Edits to a minibinder against adenylate kinase isoenzyme F38B2.4

Target, adenylate kinase isoenzyme F38B2.4: MKTVWVVGGPGCGKGTQCDRIKKKYGFLHISSGDLLRDEVASGSERGAALQELMSKGLFVSTDIVLELIKEKMDKAESEGLTKIGFLIDGYPRELDQGLLFEKKVCTVDLILFFDVSNDTMTKRLLSRGKSSGRADDNADAIKKRIEIFNEKNDKIIEHYKDKVVRINAEGSVDDVFQEACKALDRLLAN

Starting binder: QELERLSEEMRARAAENFDPAREVLKEKYGFTDSQIEAMFEEFEDNPENFLEDYFEFYMDYFIQ

A model of the two together, with the target as the first chain:
């Protein structure tokens, strides 16, 4: 089983690429945000506890997110839902999360970094804005979000540089997909 | 439908008291009050995307 982390900033097109990769190769796509949301929605005791924390603006433990990811991976293996491996999307979002994943779950085999410029991220986030009375403050908030993403992501990329394939995600969906496929074809040849 | 119910419940609870999150955004991440208000106003302006946006926001800033 291969484990692939998918990283990239807001507006990089990760979701579209993950859908296409899943269809072509048969990876199981695990969206960490979707796992957390689905657990909260499930009505489980853990989901209720998570909802309580999140409704109060309190931290959720990284350990809980890793439990959800590992449970999904273990179930998929036991049920034969993938013969290839996993695309982990939305985790890690900082270096410490990656280190903990490798300690508690498994080693990463490949990191696909869908790289877009700050200008592209800014344009895509601004185009979604509806706040007419706060346009300058919204633009400032977007810039701060991008700065935080870059600071965290750069540490992941530097630490894992031998496993990272940086893909220029400025191009067309098809061109970006072809570059992702080259990296995945190399991974699966080994 | 179940996700719509969850969205309505979480929006209502967050609207009542979200001060701990505001303090984290300011103290840990350096957001200003006006930037935080702009972020939260975007949530209110896009209720149809609230769950996706809220969980992504949480994954970005509140997993530790």
């Amino acid at each position: 089983m291969k484990t692939v982390w998918v990283v990239g900033g807001p507006g990089c097109g990760k979701g579209t690429q993950c859908d296409r990769i899943k269809k072509k190769y048969g990876f199981l796509h695990i969206s960490s945000g979707d796992l957390l949301r689905d657990e909260v929605a499930s009505g489980s005791e853990r989901g209720a506890a998570l909802q309580e924390l999140m409704s109060k603006g309190l931290f959720v433990s990284t350990d809980i997110v890793l439990e959800l990811i590992k449970e999904k991976m273990d179930k998929a293996e036991s049920e034969g839902l993938t013969k290839i491996g996993f695309l982990i999307d939305g985790y890690p979002r900082e270096l410490d999360q990656g280190l903990l994943f490798e300690k508690k779950v498994c080693t990463v085999d490949l990191i696909l970094f869908f790289d877009v410029s700050n200008d592209t991220m800014t344009k895509r986030l601004l185009s979604r804005g509806k706040s007419s009375g706060r346009a300058d403050d919204n633009a400032d908030a977007i810039k701060k979000r991008i700065e935080i993403f870059n600071e965290k992501n750069d540490k992941i990329i530097e630490h894992y540089k031998d496993k990272v394939v940086r893909i220029n995600a400025e191009g067309s969906v098809d061109d970006v997909f072809q570059e992702a496929c080259k990296a995945l074809d190399r991974l699966l040849a080994n | 439908q179940e996700l719509e119910r969850l969205s309505e419940e979480m929006r209502a609870r967050a609207a009542e008291n979200f001060d701990p999150a505001r303090e984290v955004l300011k103290e840990k991440y350096g957001f200003t009050d006006s930037q935080i208000e702009a972020m939260f106003e975007e949530f209110e302006d896009n209720p149809e995307n609230f769950l996706e946006d809220y969980f992504e926001f949480y994954m970005d800033y509140f997993i530790q």

All structures, and all judgements of whether binding rose, fell or held, were computed rather than measured.

1. Isoleucine in place of Ala38, proline in place of Glu41 and tyrosine in place of Asp53 presumably made the binder inferior to the baseline, the starting design. Ile38 still lay against target Asp137 and Asn138, but the other edits removed salt bridges to target Arg134 and Arg128. Proline, which lacks a backbone amide hydrogen, may also have strained the binder's second helix.

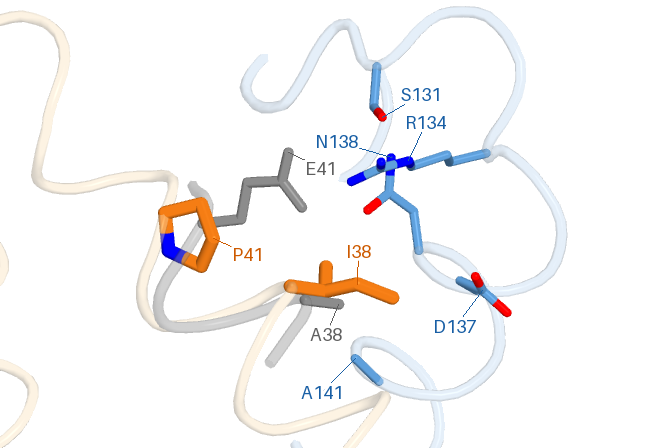
Isoleucine in place of Ala38 and proline in place of Glu41 near target Arg134, Asp137 and Asn138, with old side chains gray, new ones orange and target residues blue. The close-ups each come from a single predicted structure, whose polar contacts are dashed; the description keeps to bonds found in a majority of the models.

2. Relative to the baseline, glutamine in place of Arg13, lysine in place of Glu41 and tryptophan in place of Asp53 left the predicted association about the same. Salt bridges to target Glu52, Arg134 and Arg128 disappeared, while Trp53 settled against target Arg145. These bridges therefore seemed dispensable, pointing to another cause for the first candidate's decline.

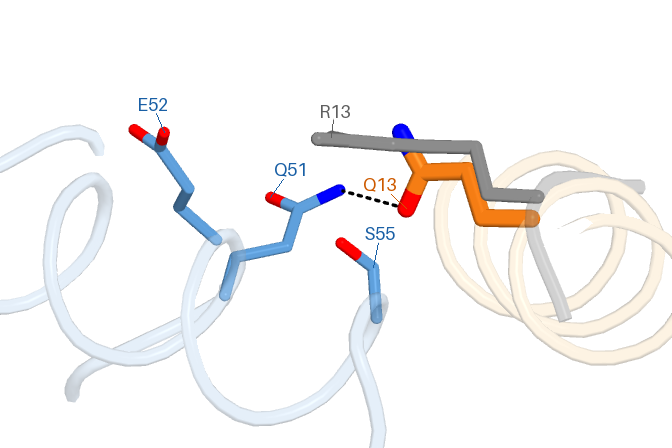
Glutamine in place of Arg13, beside target Gln51, Glu52 and Ser55.

3. For tyrosine in place of Glu9 and leucine in place of both Ala21 and Tyr29, the predicted binding outlook was strongly negative. Tyr9 traded a hydrogen bond to target Gln51 for contact with target Ser55, and Leu21 found no stable partner. Leu29 still met target Ile148 but lost the hydrogen bonds to target Lys144 and Lys152.

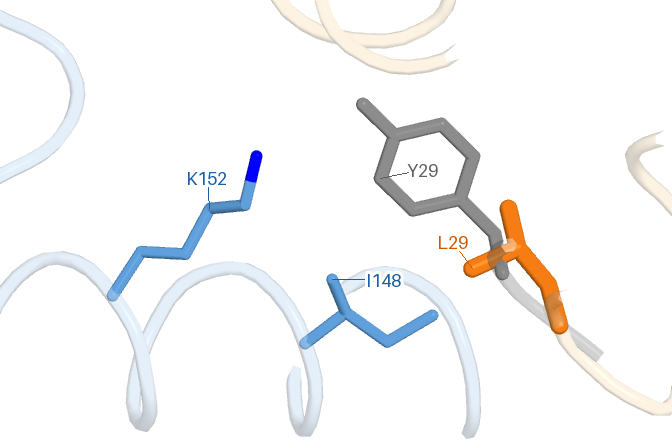
Leucine in place of Tyr29, beside target Ile148 and Lys152.

4. Aspartate in place of Ala21, lysine in place of Tyr29 and arginine in place of Glu56 were judged highly destabilizing for modelled binding. The candidate could not be placed reliably on the target. In the baseline, position 29 faced target Lys144 and Lys152, and Glu56 paired with target Arg93, so the new positive charges may have been repelled.

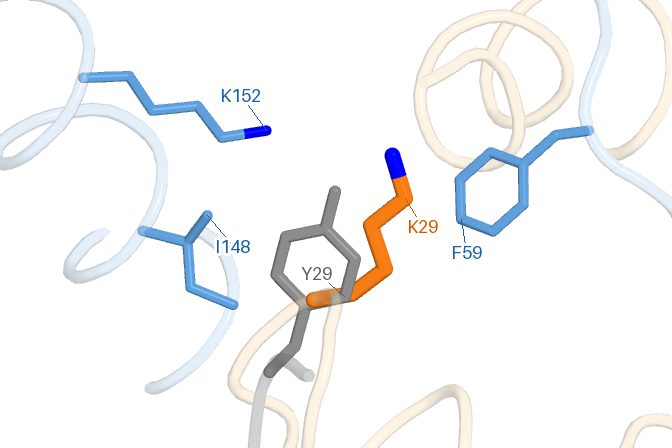
Lysine in place of Tyr29, laid onto the baseline pose near target Phe59, Ile148 and Lys152.

5. With phenylalanine in place of Leu6 and leucine in place of both Met10 and Phe55, the computed interaction was essentially unaffected. In the third helix, the smaller Leu55 kept target Arg37 and Met54 but no longer reached Leu36 or Val40. In the first, Leu10 shifted to target Ser55, while Phe6 covered target Val40 and Met54, perhaps compensating.

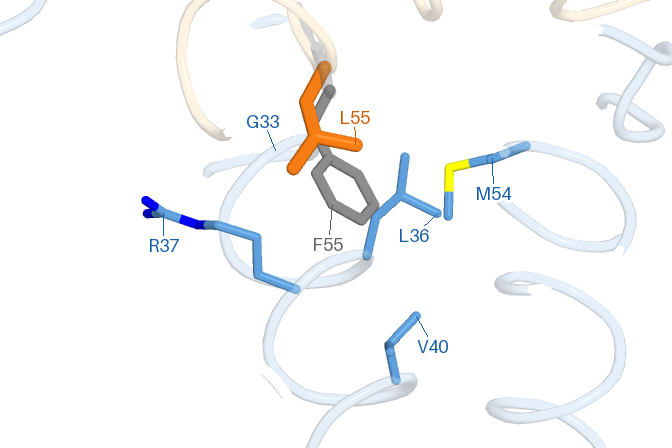
Leucine in place of Phe55, among target Leu36, Arg37, Val40 and Met54.

6. Leucine in place of Asp53, threonine in place of Asp60 and valine in place of Ile63 presumably left binding on par with the baseline. Leu53 gave up the salt bridge to target Arg128. Thr60 replaced another, to target Arg93, with a hydrogen bond, suggesting that a neutral polar group sufficed. Near the binder's C-terminus, Val63 lost target Val60 but retained Thr62 and Val65.

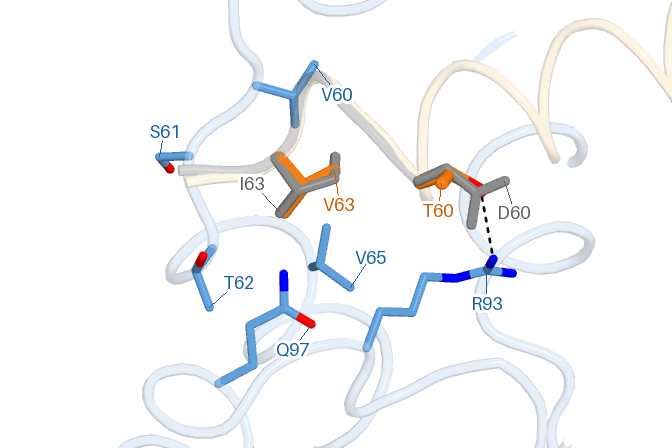
Valine in place of Ile63 and threonine in place of Asp60, near target Val60, Thr62, Val65 and Arg93.

7. Phenylalanine in place of Ala21, serine in place of Glu41 and aspartate in place of Glu56 strengthened the predicted association, and this candidate became the baseline. Where alanine had only grazed target Gly57, the first-helix ring of Phe21 lay against Lys56 and Gly57, plausibly because a flat side chain suits exposed backbone. Asp56 preserved the salt bridge to target Arg93. Ser41 lost the bridge to target Arg134, but binder Asp45 formed one. No edit's contribution was isolated.

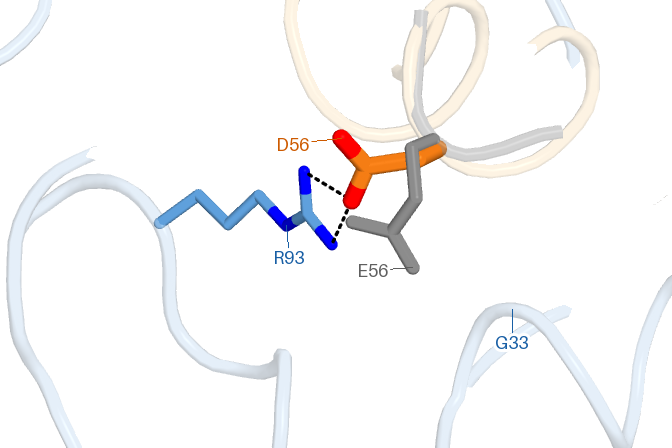
Aspartate in place of Glu56, near target Gly33 and Arg93.

8. Tyrosine in place of both Ala38 and Asn46, with phenylalanine in place of Ser41, gave a sharply negative predicted outlook. No dependable bound arrangement emerged. The original residues had lain by target Asp137, Lys130 and Arg134, respectively, and the bulky rings may have crowded this charged surface.

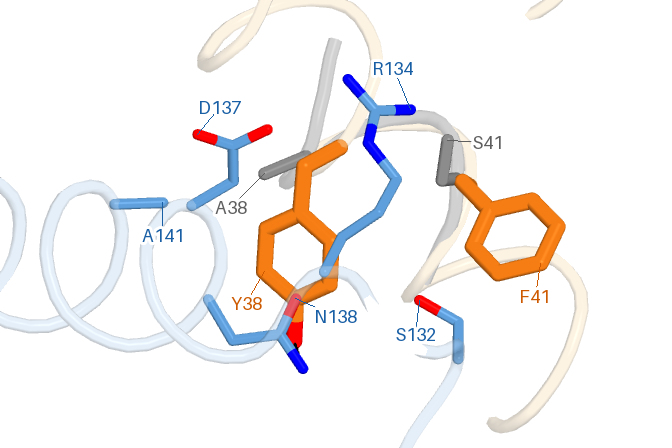
Tyrosine in place of Ala38 and phenylalanine in place of Ser41, near target Arg134, Asp137 and Asn138.

9. Serine in place of Glu9, valine in place of Ile36 and leucine in place of Glu44 were judged roughly neutral for modelled binding. Ser9 lost the hydrogen bond to target Gln51, apparently at little cost. Second-helix positions 36 and 44 made no lasting target contact before or after.

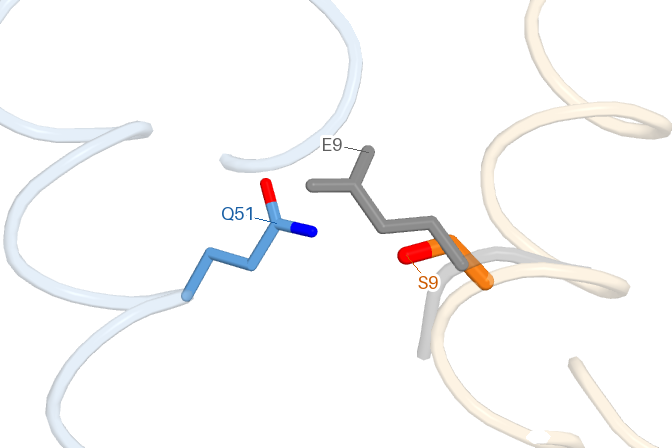
Serine in place of Glu9, beside target Gln51.

10. With phenylalanine in place of Met10, threonine in place of Ser34 and arginine in place of Ile63, the computed interaction suffered greatly. The model offered no trustworthy complex. Ile63 had rested on target Val60, Thr62 and Val65, a largely nonpolar patch probably ill suited to a charge. Phe10 might also have crowded target Gln51 and Met54, whereas Ser34 had made no steady contact.

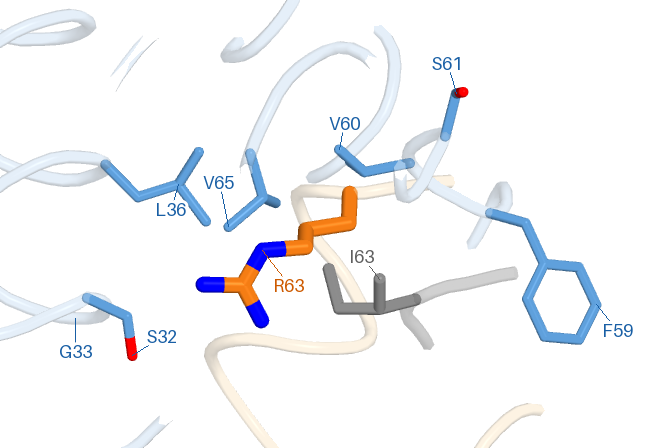
Arginine in place of Ile63, laid onto the baseline pose near target Leu36, Val60 and Val65.

11. Phenylalanine in place of Tyr54, tyrosine in place of Met59 and threonine in place of Phe62 presumably made binding far inferior to the baseline. Phe54 lost the hydrogen bond to the backbone of target Met54. Tyr59 kept target Ser32, Val65 and Arg93 and added Leu36. Thr62 shifted from target Gly57 to Phe59, retaining its backbone bond to Val60. These contacts did not readily explain so large a decline.

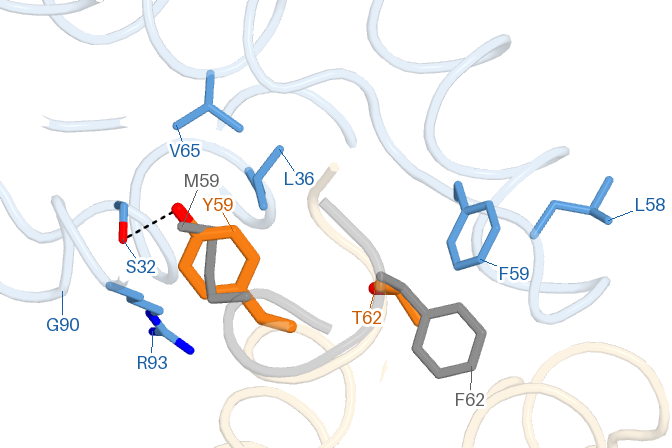
Tyrosine in place of Met59 and threonine in place of Phe62, near target Leu36, Phe59, Val65 and Arg93.

12. Valine in place of Leu6, arginine in place of Phe21 and glutamate in place of Tyr61 greatly weakened the predicted association. The binding position was left uncertain. The edits shortened the side chain on target Val40 and Ala41 and replaced the rings on target Lys56, Gly57 and Ile148 with charges, probably sacrificing nonpolar packing.

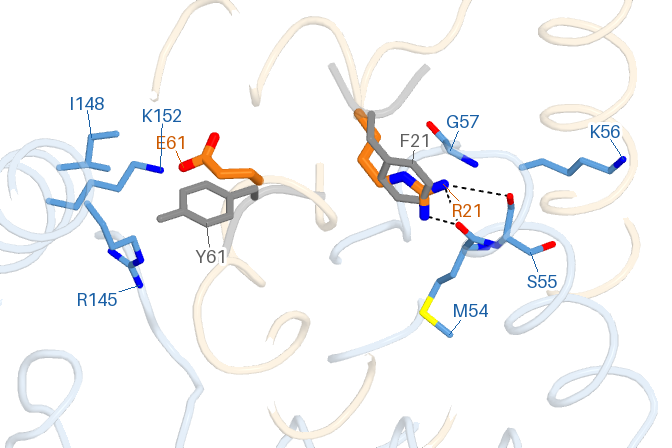
Arginine in place of Phe21 and glutamate in place of Tyr61, near target Lys56, Gly57 and Ile148.

13. For alanine in place of Arg13, lysine in place of Phe31 and isoleucine in place of Glu42, the predicted outlook was very poor. No convincing complex was obtained. From a binder loop, Phe31 had nestled against target Lys144, Arg145 and Ile148, where lysine would likely meet repulsion. Ile42 could not reproduce glutamate's hydrogen bonding to target Asn138. Losing Arg13 seemed less suspect, given candidate 2.

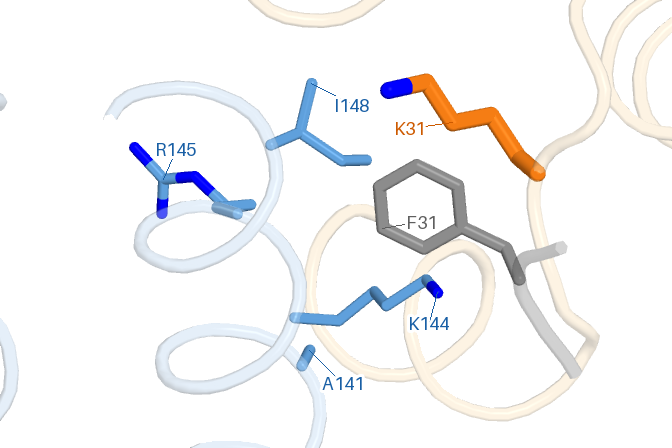
Lysine in place of Phe31, laid onto the baseline pose near target Lys144, Arg145 and Ile148.

14. Tyrosine in place of Leu3, valine in place of Pro20 and phenylalanine in place of Tyr54 were judged stabilizing for modelled binding, and the candidate became the baseline. Leu3 had only brushed target Ala41, whereas Tyr3 lay against Arg37 and Ala41 and hydrogen-bonded to Asp38, possibly anchoring the start of the first helix. Val20 made firmer contact with target Gly57. Phe54 exchanged its hydrogen bond for packing on target Met54, so this edit alone was unlikely to explain candidate 11.

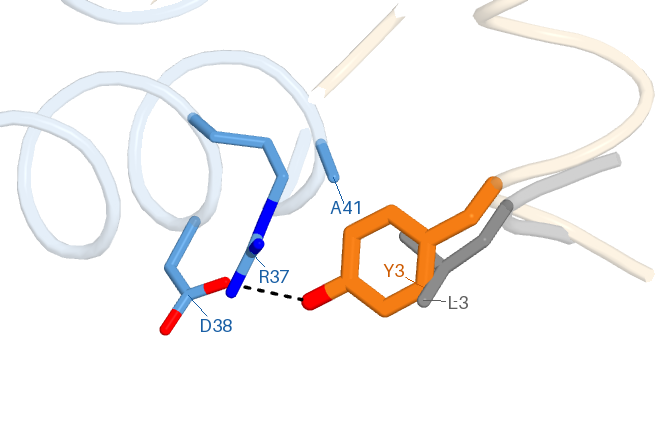
Tyrosine in place of Leu3, beside target Arg37, Asp38 and Ala41.

15. With valine in place of Glu9, histidine in place of Tyr29 and aspartate in place of Asn46, the computed interaction hardly changed. Val9 remained at the fringe of target Gln51, and Asp46 stayed on target Lys130. His29 only skimmed target Lys144, Ile148 and Lys152. Tyrosine's hydrogen bonds thus appeared dispensable, although candidates 3 and 4 left open whether a ring was needed.

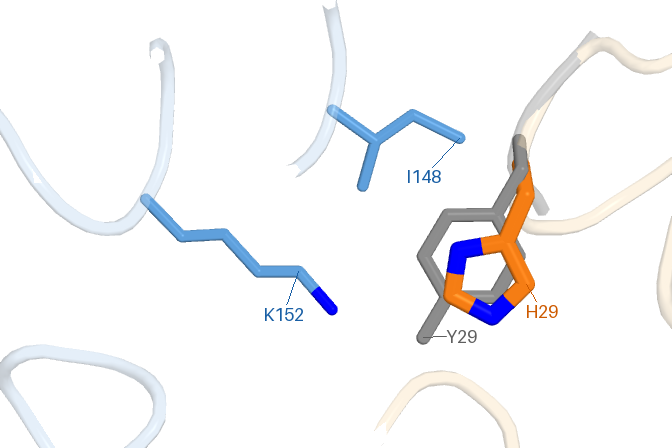
Histidine in place of Tyr29, beside target Ile148 and Lys152.

16. Valine in place of Glu9, leucine in place of Met10 and glycine in place of Arg13 presumably made binding superior to the baseline, and were retained. Val9 now rested on target Gln51, and Leu10 moved from Gln51 to Met54 and Ser55. Gly13 gave up a salt bridge to target Glu52 but removed a positive charge near target Lys56. Since Val9 and Leu10 had each appeared in neutral candidates, the gain may have depended on Gly13 or on the combination.

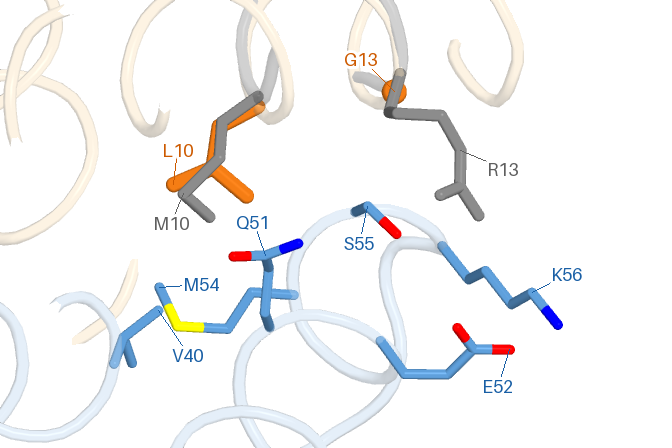
Leucine in place of Met10 and glycine in place of Arg13, near target Glu52, Met54, Ser55 and Lys56.

The best design combined the edits of candidates 7, 14 and 16. Its interface was modelled with confidence, and its predicted binding far exceeded that of the starting design.

Final binder: QEYERLSEVLRAGAAENFDVFREVLKEKYGFTDSQIEAMFSEFEDNPENFLEDFFDFYMDYFIQ

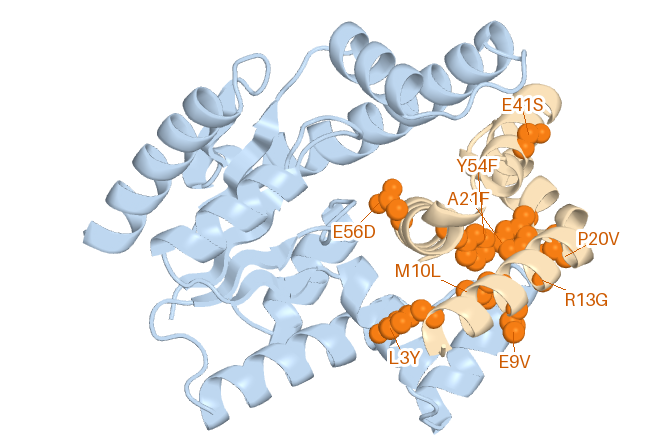
The final complex, with the target pale blue, the binder pale orange and side chains that differ from the start as orange spheres.

The predictions favored nonpolar cover for target Leu36, Val40 and Met54, supplied by binder Leu6, Leu10, Phe54, Phe55 and Tyr58, with Tyr3 reaching target Asp38. They favored binder Val20 and Phe21 against target Gly57, rings at binder positions 29, 31 and 61 around target Ile148, and a branched nonpolar residue at 63 by target Val65. Binder Phe62 and Gln64 held target Val60 through backbone hydrogen bonds. Target Arg93 was best met by an acid at binder position 56 and an acid or threonine at 60, whereas the salt bridges from binder positions 13, 41 and 53 were expendable.

Although edits were never tested singly, the predictions argued against charges at binder positions 21, 29, 31, 61 and 63, a positive charge at 56, proline at 41, several bulky rings along the second helix and its following loop, and tyrosine at 59 combined with threonine at 62.